A binder at this site on the YbaB/EbfC family nucleoid-associated protein of a Saprospiraceae bacterium had to accommodate lysines and glutamates lying close together, on a surface of polar strands flanked by helices. The binder was a 126-residue nanobody, with three variable loops (CDR1 to CDR3), numbered sequentially rather than by an antibody scheme. All structures and binding effects described here were computed and would require experimental confirmation.

Target sequence: MFGNFEEQQKEMEKKLKAITVHKASSENEINITMNASLEVENISIDLSKLDLTSSDQLEDLILVTMNEAIQQAQLAQAAESQKMLANMMPGGLGDLGKLFGQ

Starting nanobody, the first lead: QVQLVESGGGLVQAGGSLRLSCAASGRTSSIYDMGWFRQAPGKEREIVGAISRSGRSTYYADSVRGRVTISRDYAQNTVYLQMNSLKPEDTAVYYCAAVLPREVYTKGDPDNYDYWGQGTQVTVSS

Predicted complex (target, then binder):
Amino acid sequence: MFGNFEEQQKEMEKKLKAITVHKASSENEINITMNASLEVENISIDLSKLDLTSSDQLEDLILVTMNEAIQQAQLAQAAESQKMLANMMPGGLGDLGKLFGQ
Amino acid sequence: QVQLVESGGGLVQAGGSLRLSCAASGRTSSIYDMGWFRQAPGKEREIVGAISRSGRSTYYADSVRGRVTISRDYAQNTVYLQMNSLKPEDTAVYYCAAVLPREVYTKGDPDNYDYWGQGTQVTVSS
């Protein structure tokens, strides 16, 4: 039973890494992708859309866009976790019967 | 529009190695992730792996984990699939695919990929 939990946790991690979320700043100055395991997969910056005389604009865009990406990734993680839990017990007692040798 | 062209397929002995290439042309700056898929006769197309735009993040299917490496040459707009320790069950047509930006997608779902190459045949003999 506890060994099965470890296998299920590994299966969930694989599914979460397969889901990608993408967030962009309002003028597409920066683009960020993350997976539902909360890892950043890509950051893309369009320097032609930035005022490079100071770093303040870029830093603000990164802050906002990164926090939005994290929030979206957490939502995707929660949604996938809920889906996997529902799939584990679709029939209730019927599934338990198969587990106990039905 | 984006065009993807695979190359490097062929006949190889079991245990051997092969390197596939996918050259992208057209509006390649709009591409985010790229993936390699394969389809054996009578089977559905399945993910082999995917690579982020920067090339720093990779994803691999369990069936090939430890035997393949995806890499990206951004300067040449080319993605590579290095396959080692090839087995007869790796025989398939291999496809390169690309994803345009979207809010959420699943790497292993072919319906989430916007552009596809024509494929290159890999045949592994025993």

The first mutant was p.Tyr32Asn + p.Ser57Tyr. In CDR1, Tyr32 had hydrogen-bonded to target His22 and Asn31 and lain against Thr33; in CDR2, Ser57 had touched target Glu41. The predicted binding call was a gain, and the pair became the current lead. Asn32 only grazed the target, but Tyr57 kept the Glu41 contact and hydrogen-bonded to target Asn35 and Glu39, while binder Pro101 met target His22. The longer reach of Tyr57 may have outweighed the lost CDR1 contacts.

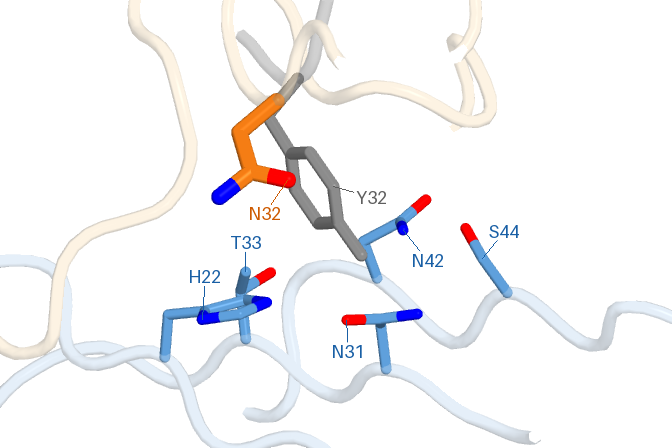
The p.Tyr32Asn site with target His22, Asn31 and Thr33 (old side chain gray, new orange, target residues blue). Throughout, dashed lines are the polar contacts of just the one model drawn; the description keeps to bonds found in a majority of the models.

Next, p.Tyr57Ile + p.Pro101Ala replaced that tyrosine and the CDR3 proline resting on target His22. Predicted affinity stood far below that of the current lead. Ile57 retained only the target Glu41 contact, Ala101 hardly reached His22, and binder Ser54 lost a backbone hydrogen bond to target Asn42. Both smaller side chains probably covered the surface less well.

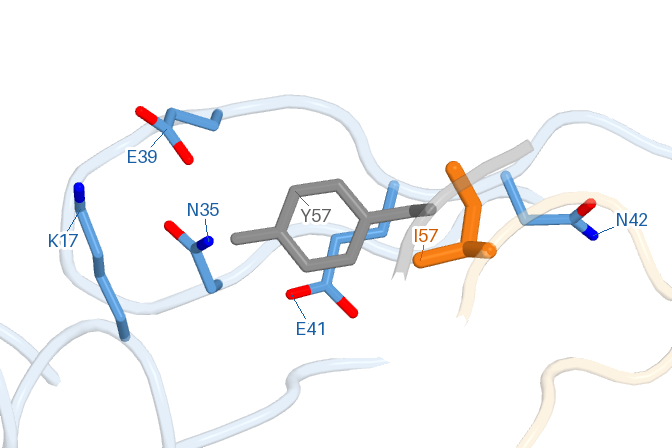
Mutation p.Tyr57Ile near target Asn35, Glu39 and Glu41.

In p.Tyr57Ser + p.Val104Arg, the same tyrosine changed along with a CDR3 valine that leaned on target Gln72. As a variant of the current lead, this was a much weaker predicted binder. Arg104 lay against target Ile19 and Ala76, nonpolar neighbors seemingly ill suited to its charge, and Ser57 lacked the tyrosine's hydrogen bonds.

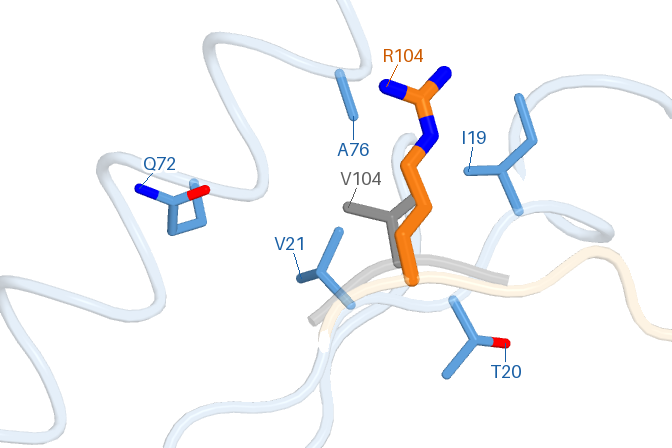
Mutation p.Val104Arg near target Ile19, Gln72 and Ala76.

Mutant p.Val104His + p.Lys107Tyr altered that valine and CDR3 Lys107, which formed a salt bridge with target Glu41 and hydrogen bonds to Thr20 and the Lys17 and Ala18 backbone. The prediction: a far worse binder. No reliable complex emerged, plausibly because tyrosine could not supply the positive charge facing Glu41.

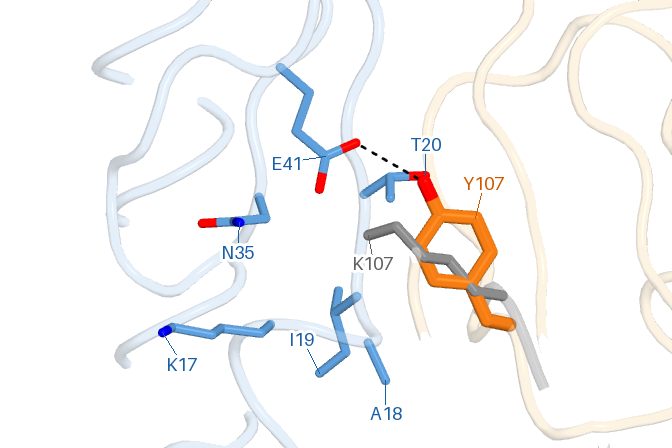
Mutation p.Lys107Tyr near target Ala18, Thr20 and Glu41.

Mutant p.Tyr59Arg + p.Lys107Glu changed the bridging lysine and a CDR2 tyrosine lying on target Lys17 and Ala18. According to the prediction, it bound far worse than the current lead. Its placement was uncertain, but both mutations would have brought like charges together: Arg59 with target Lys17, and Glu107 with target Glu41.

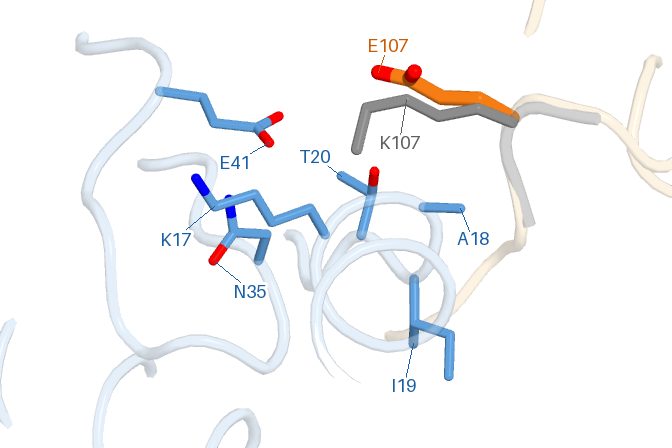
Mutation p.Lys107Glu near target Lys17, Thr20 and Glu41.

In CDR3, p.Arg102Ser + p.Glu103Leu replaced an arginine that skimmed target His22 and a glutamate that paired with the His22 backbone and formed a salt bridge to target Lys23. When these were introduced, the modelled complex was weaker. Leu103 preserved the backbone pairing and touched target Lys23 and Gln72, while Ser102 stayed peripheral. Nonpolar contact apparently did not repay the lost salt bridge.

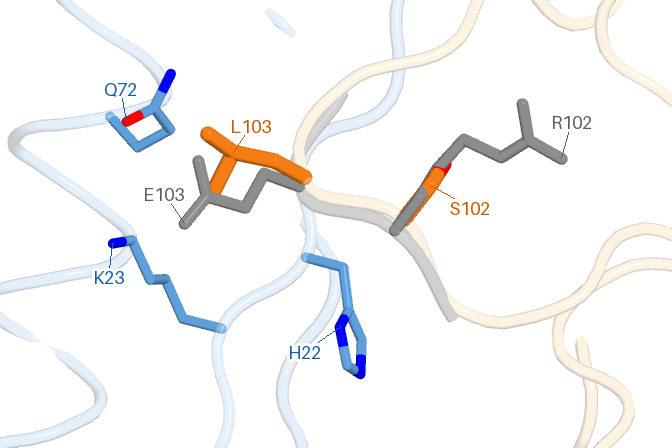
Mutations p.Arg102Ser + p.Glu103Leu near target His22, Lys23 and Gln72.

Mutant p.Tyr57Asn + p.Glu103Gln put amides in place of the tyrosine bonded to target Asn35 and Glu39 and the glutamate paired with target Lys23. The computed binding call was a loss. Asn57 touched only target Glu41, and Gln103 kept only its backbone bond. Either the shorter reach or the missing charge could have been responsible.

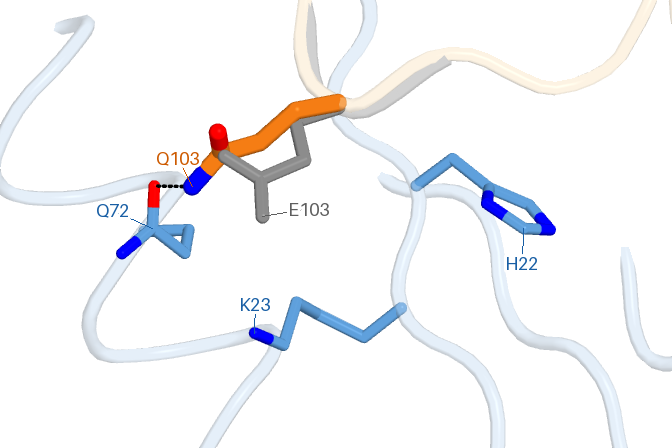
Mutation p.Glu103Gln near target His22 and Lys23.

With p.Tyr59Met + p.Lys107Asp, the ring on target Lys17 and Ala18 and the partner of target Glu41 changed again. Expected affinity fell far below that of the current lead. The model found no dependable binding position; Asp107 would probably have repelled Glu41, and flexible methionine may have substituted poorly for a ring.

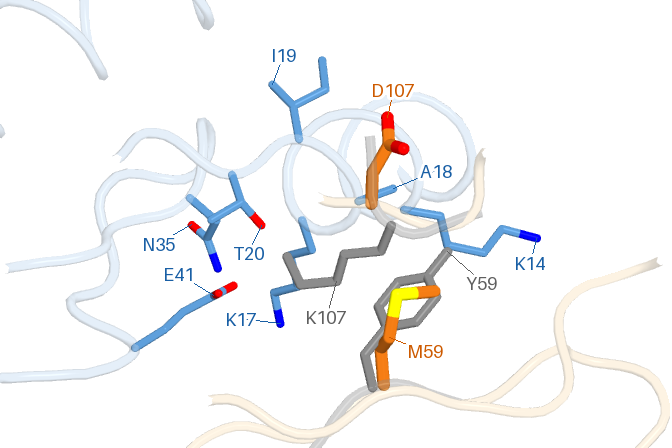
Mutations p.Tyr59Met + p.Lys107Asp laid onto the lead's pose, with target Lys17, Ala18 and Glu41.

Mutant p.Tyr57Ser + p.Val104Glu revisited the tyrosine over target Glu41 and the valine beside target Gln72. It was a weaker predicted binder than the current lead. Ser57 again made no hydrogen bonds to the target, and Glu104 contacted target Ile19 and Val21. The drop was smaller than with Arg104 on the same Ser57 background, suggesting that glutamate was the better tolerated of the two.

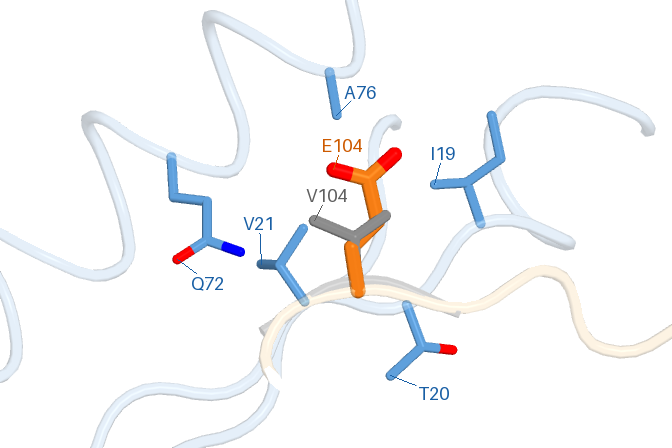
Mutation p.Val104Glu near target Ile19, Val21 and Gln72.

In p.Arg53Tyr + p.Lys107Tyr, the mutations fell on a CDR2 arginine that brushed target Asn42 and Ser44 and on the lysine bridging to target Glu41. The computed result: a far worse binder. As with every Lys107 replacement, the complex could not be placed reliably, which implicated the lysine although it was never changed alone.

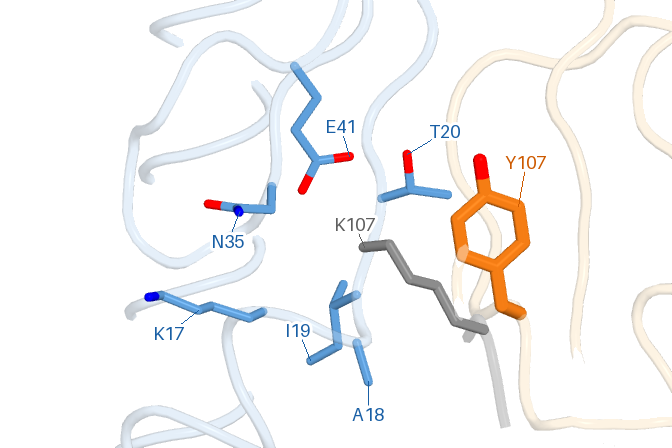
Mutation p.Lys107Tyr beside target Lys17, Ala18 and Glu41.

Mutant p.Tyr57Phe + p.Arg102Pro removed the hydroxyl from the tyrosine bonded to target Asn35 and Glu39 and replaced the arginine at the edge of target His22. It was predicted to bind better and became the current lead. Phe57 lay across target Glu39, Val40 and Glu41, binder Tyr59 and Tyr60 engaged target Lys14, and binder Val104 reached target Val21. The ring thus seemed to matter more than its hydroxyl, although Pro102, still peripheral, may have helped by stiffening CDR3.

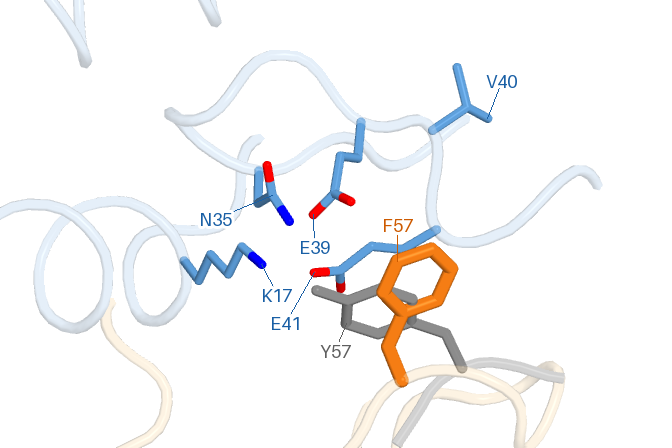
Mutation p.Tyr57Phe near target Glu39, Val40 and Glu41.

In CDR2, p.Ser54Glu + p.Phe57Ile replaced that ring and a serine hydrogen-bonded to the target Glu41 backbone. With these introduced, the predicted complex was much weaker. No trustworthy arrangement was found. Glu54 would have added negative charge near Glu41, and isoleucine lacked the ring's broad face.

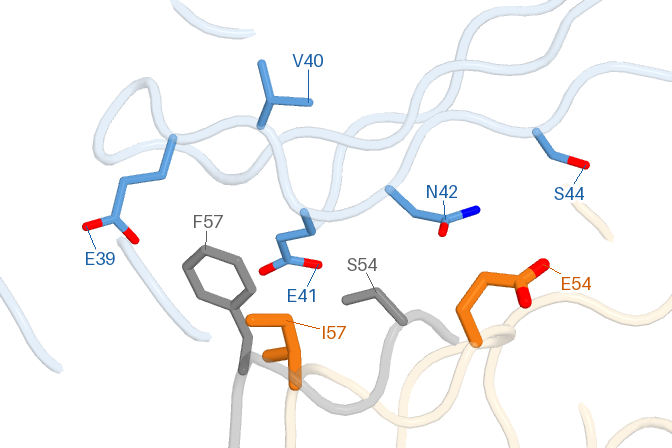
Mutations p.Ser54Glu + p.Phe57Ile near target Glu39, Glu41 and Asn42.

Mutant p.Asn32Asp + p.Thr106Asp changed an asparagine in faint contact with target Thr20, Thr33 and Asn42, and a CDR3 threonine resting on target Ala18. The predicted binding call was a gain, making this the current lead. Asp32 hydrogen-bonded to target Thr33, while Asp106 formed a salt bridge with target Lys15 and touched Ile19. Each carboxylate found a partner, so either or both may have contributed.

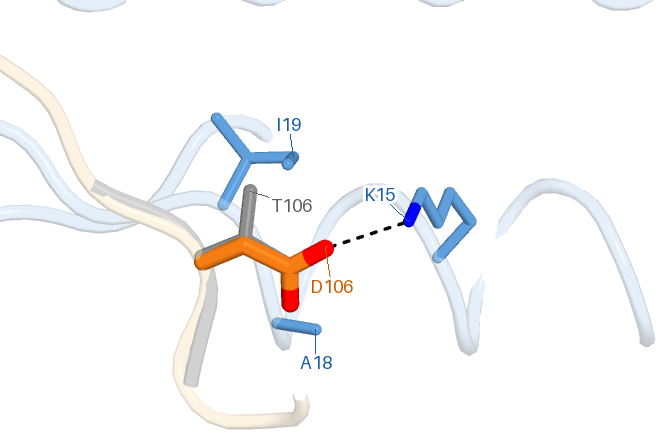
Mutation p.Thr106Asp near target Lys15, Ala18 and Ile19.

Next came p.Arg53Phe + p.Tyr59Ser. In the current lead, Arg53 lay on target Asn42 and hydrogen-bonded to Ser44, and Tyr59 covered target Lys14 and Ala18. Modelled affinity stood far below the lead's. Phe53 touched Asn42 but could not bond to Ser44, Ser59 made no lasting contact, and binder Ser54 lost its bond to Asn42. CDR2 appeared to have loosened at both ends.

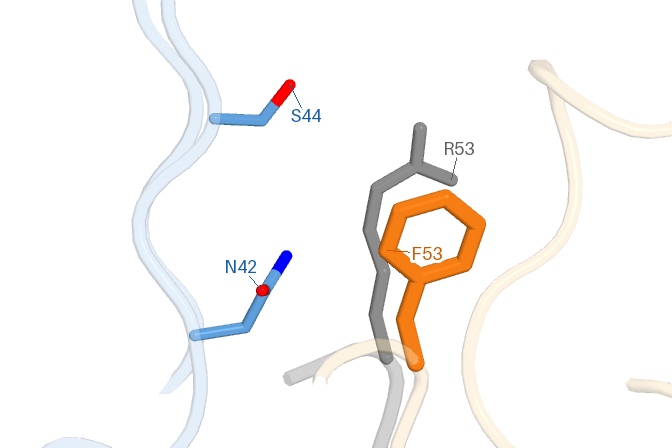
Mutation p.Arg53Phe near target Asn42 and Ser44.

Mutant p.Phe57Pro + p.Tyr59Arg replaced the rings lying on target Glu39 to Glu41 and on target Lys14 and Ala18. It was predicted to be a much weaker binder than the current lead. Its position was unresolved; proline may have distorted CDR2, and arginine would have faced a lysine-rich helix.

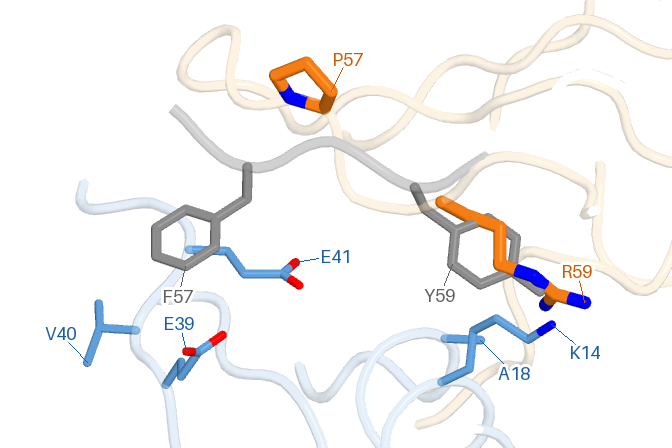
Mutations p.Phe57Pro + p.Tyr59Arg near target Lys14, Ala18, Val40 and Glu41.

In p.Asp32Pro + p.Pro102Phe, the aspartate bonded to target Thr33 changed together with the proline bordering target His22. The prediction: a far worse binder. Pro32 had no stable contact and Phe102 remained marginal. Binder Asp33 and Tyr105 gained contacts with His22, while binder Ser54 traded its backbone-mediated bonds for another to target Asn42, suggesting a less favorable seating.

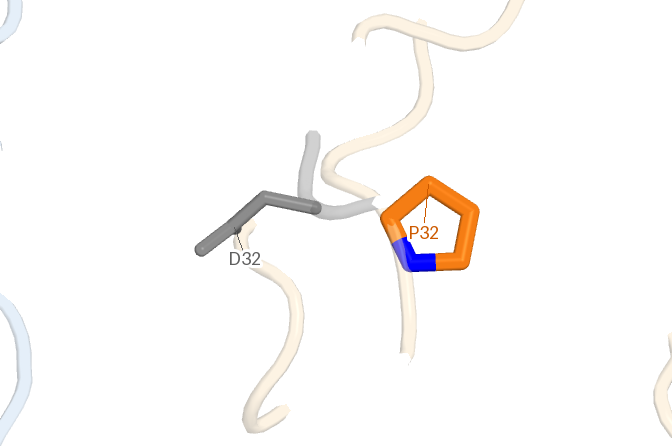
Mutation p.Asp32Pro with the old binder laid onto the new pose, and no target residue close enough to draw.

Mutant p.Arg53Tyr + p.Tyr59Thr again altered the arginine bonded to target Ser44 and the ring on target Lys14 and Ala18. According to the prediction, it bound far worse than the current lead. Tyr53 touched target Asn42 without bonding to Ser44, and binder Ser54 lost its Asn42 bond. Thr59, like serine, seemed too short to reach the helix.

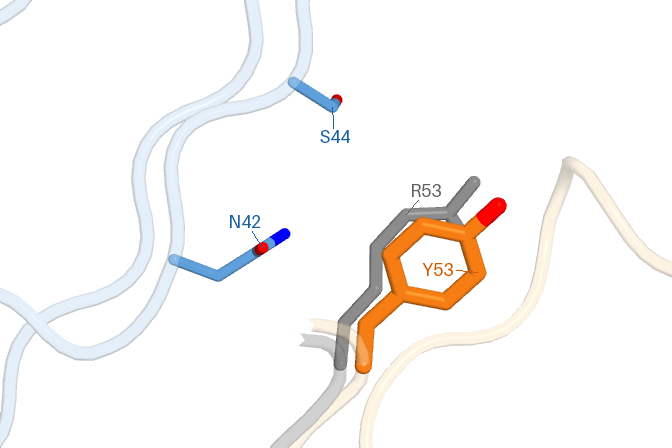
Mutation p.Arg53Tyr near target Asn42 and Ser44.

In CDR1, p.Asp32Tyr + p.Asp33Ile replaced the partner of target Thr33 and an aspartate lying near the like charge of target Glu41. With both introduced, the computed complex was much weaker and had no well-defined geometry. The contacts did not explain this, since Tyr32 had been accommodated at the start and Ile33 should have relieved repulsion.

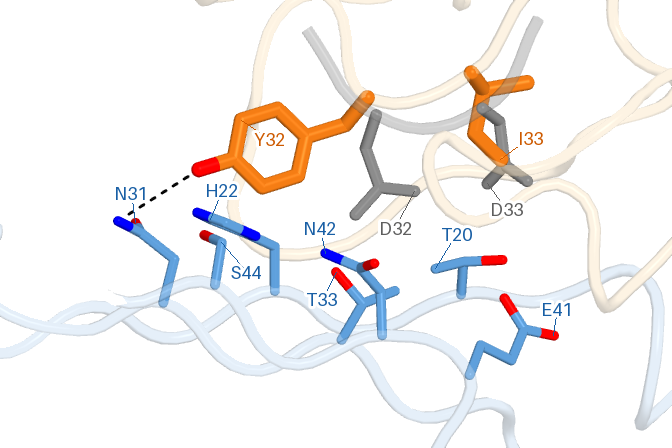
Mutations p.Asp32Tyr + p.Asp33Ile near target His22, Thr33 and Glu41.

Mutant p.Phe57Tyr + p.Tyr105Leu restored the hydroxyl to the ring over target Glu39 to Glu41 and replaced a CDR3 tyrosine that lay on target Thr20 and paired with its backbone. The predicted binding call was a large loss. Tyr57 hydrogen-bonded to the target Val40 backbone, and Leu105 kept only the backbone pairing. Binder Asp32, Ser54 and Glu103 lost bonds to target Thr33, Asn42 and Lys23, respectively. Because Tyr57 had served in an earlier lead, losing the Tyr105 ring was the likelier cause, though unproven.

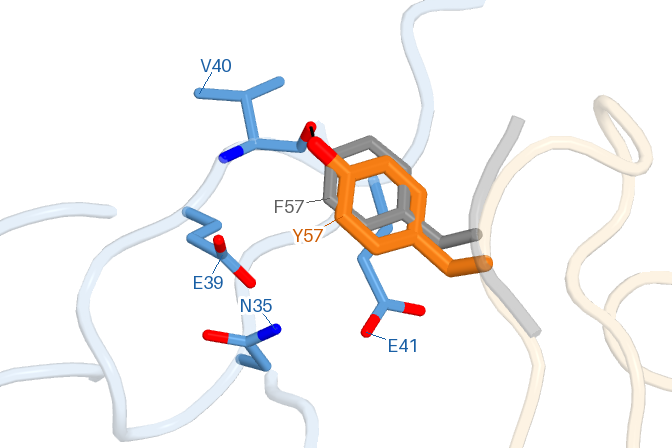
Mutation p.Phe57Tyr near target Glu39, Val40 and Glu41.

The best design overall carried p.Tyr32Asp + p.Ser57Phe + p.Arg102Pro + p.Thr106Asp. It was predicted to bind far better than the starting nanobody, with a confidently modelled interface.

Final sequence: QVQLVESGGGLVQAGGSLRLSCAASGRTSSIDDMGWFRQAPGKEREIVGAISRSGRFTYYADSVRGRVTISRDYAQNTVYLQMNSLKPEDTAVYYCAAVLPPEVYDKGDPDNYDYWGQGTQVTVSS

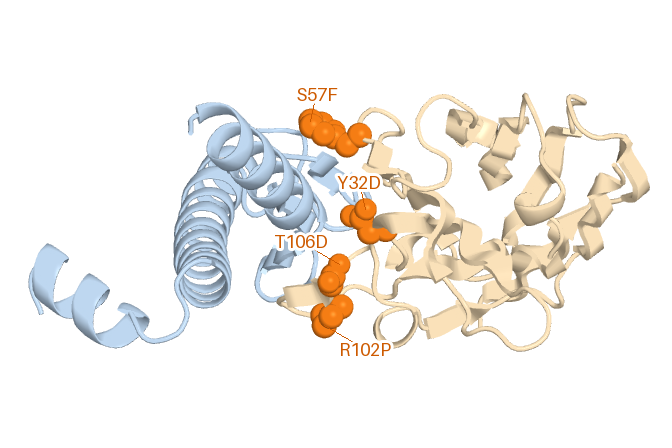
The final complex, with the target pale blue, the binder pale orange and side chains differing from the start as orange spheres.

The predictions favored a CDR3 that paired with the target backbone at Ala18, Thr20 and His22 and matched the surrounding charges: binder Lys107 with target Glu41, Glu103 with target Lys23, and Asp106 with target Lys15. They favored aromatic rings at binder positions 57, 59 and 105, covering target Glu39 to Glu41, the Lys14 helix and Thr20, respectively. The preferred design also used Asp32, Arg53 and Ser54 for hydrogen bonds to the target strands, and compact Pro101, Pro102 and Val104 in CDR3. Although mutations were only tested in pairs, the predictions argued against removing these rings or salt bridges, introducing acids near target Glu41, or placing arginine at binder positions 59 or 104.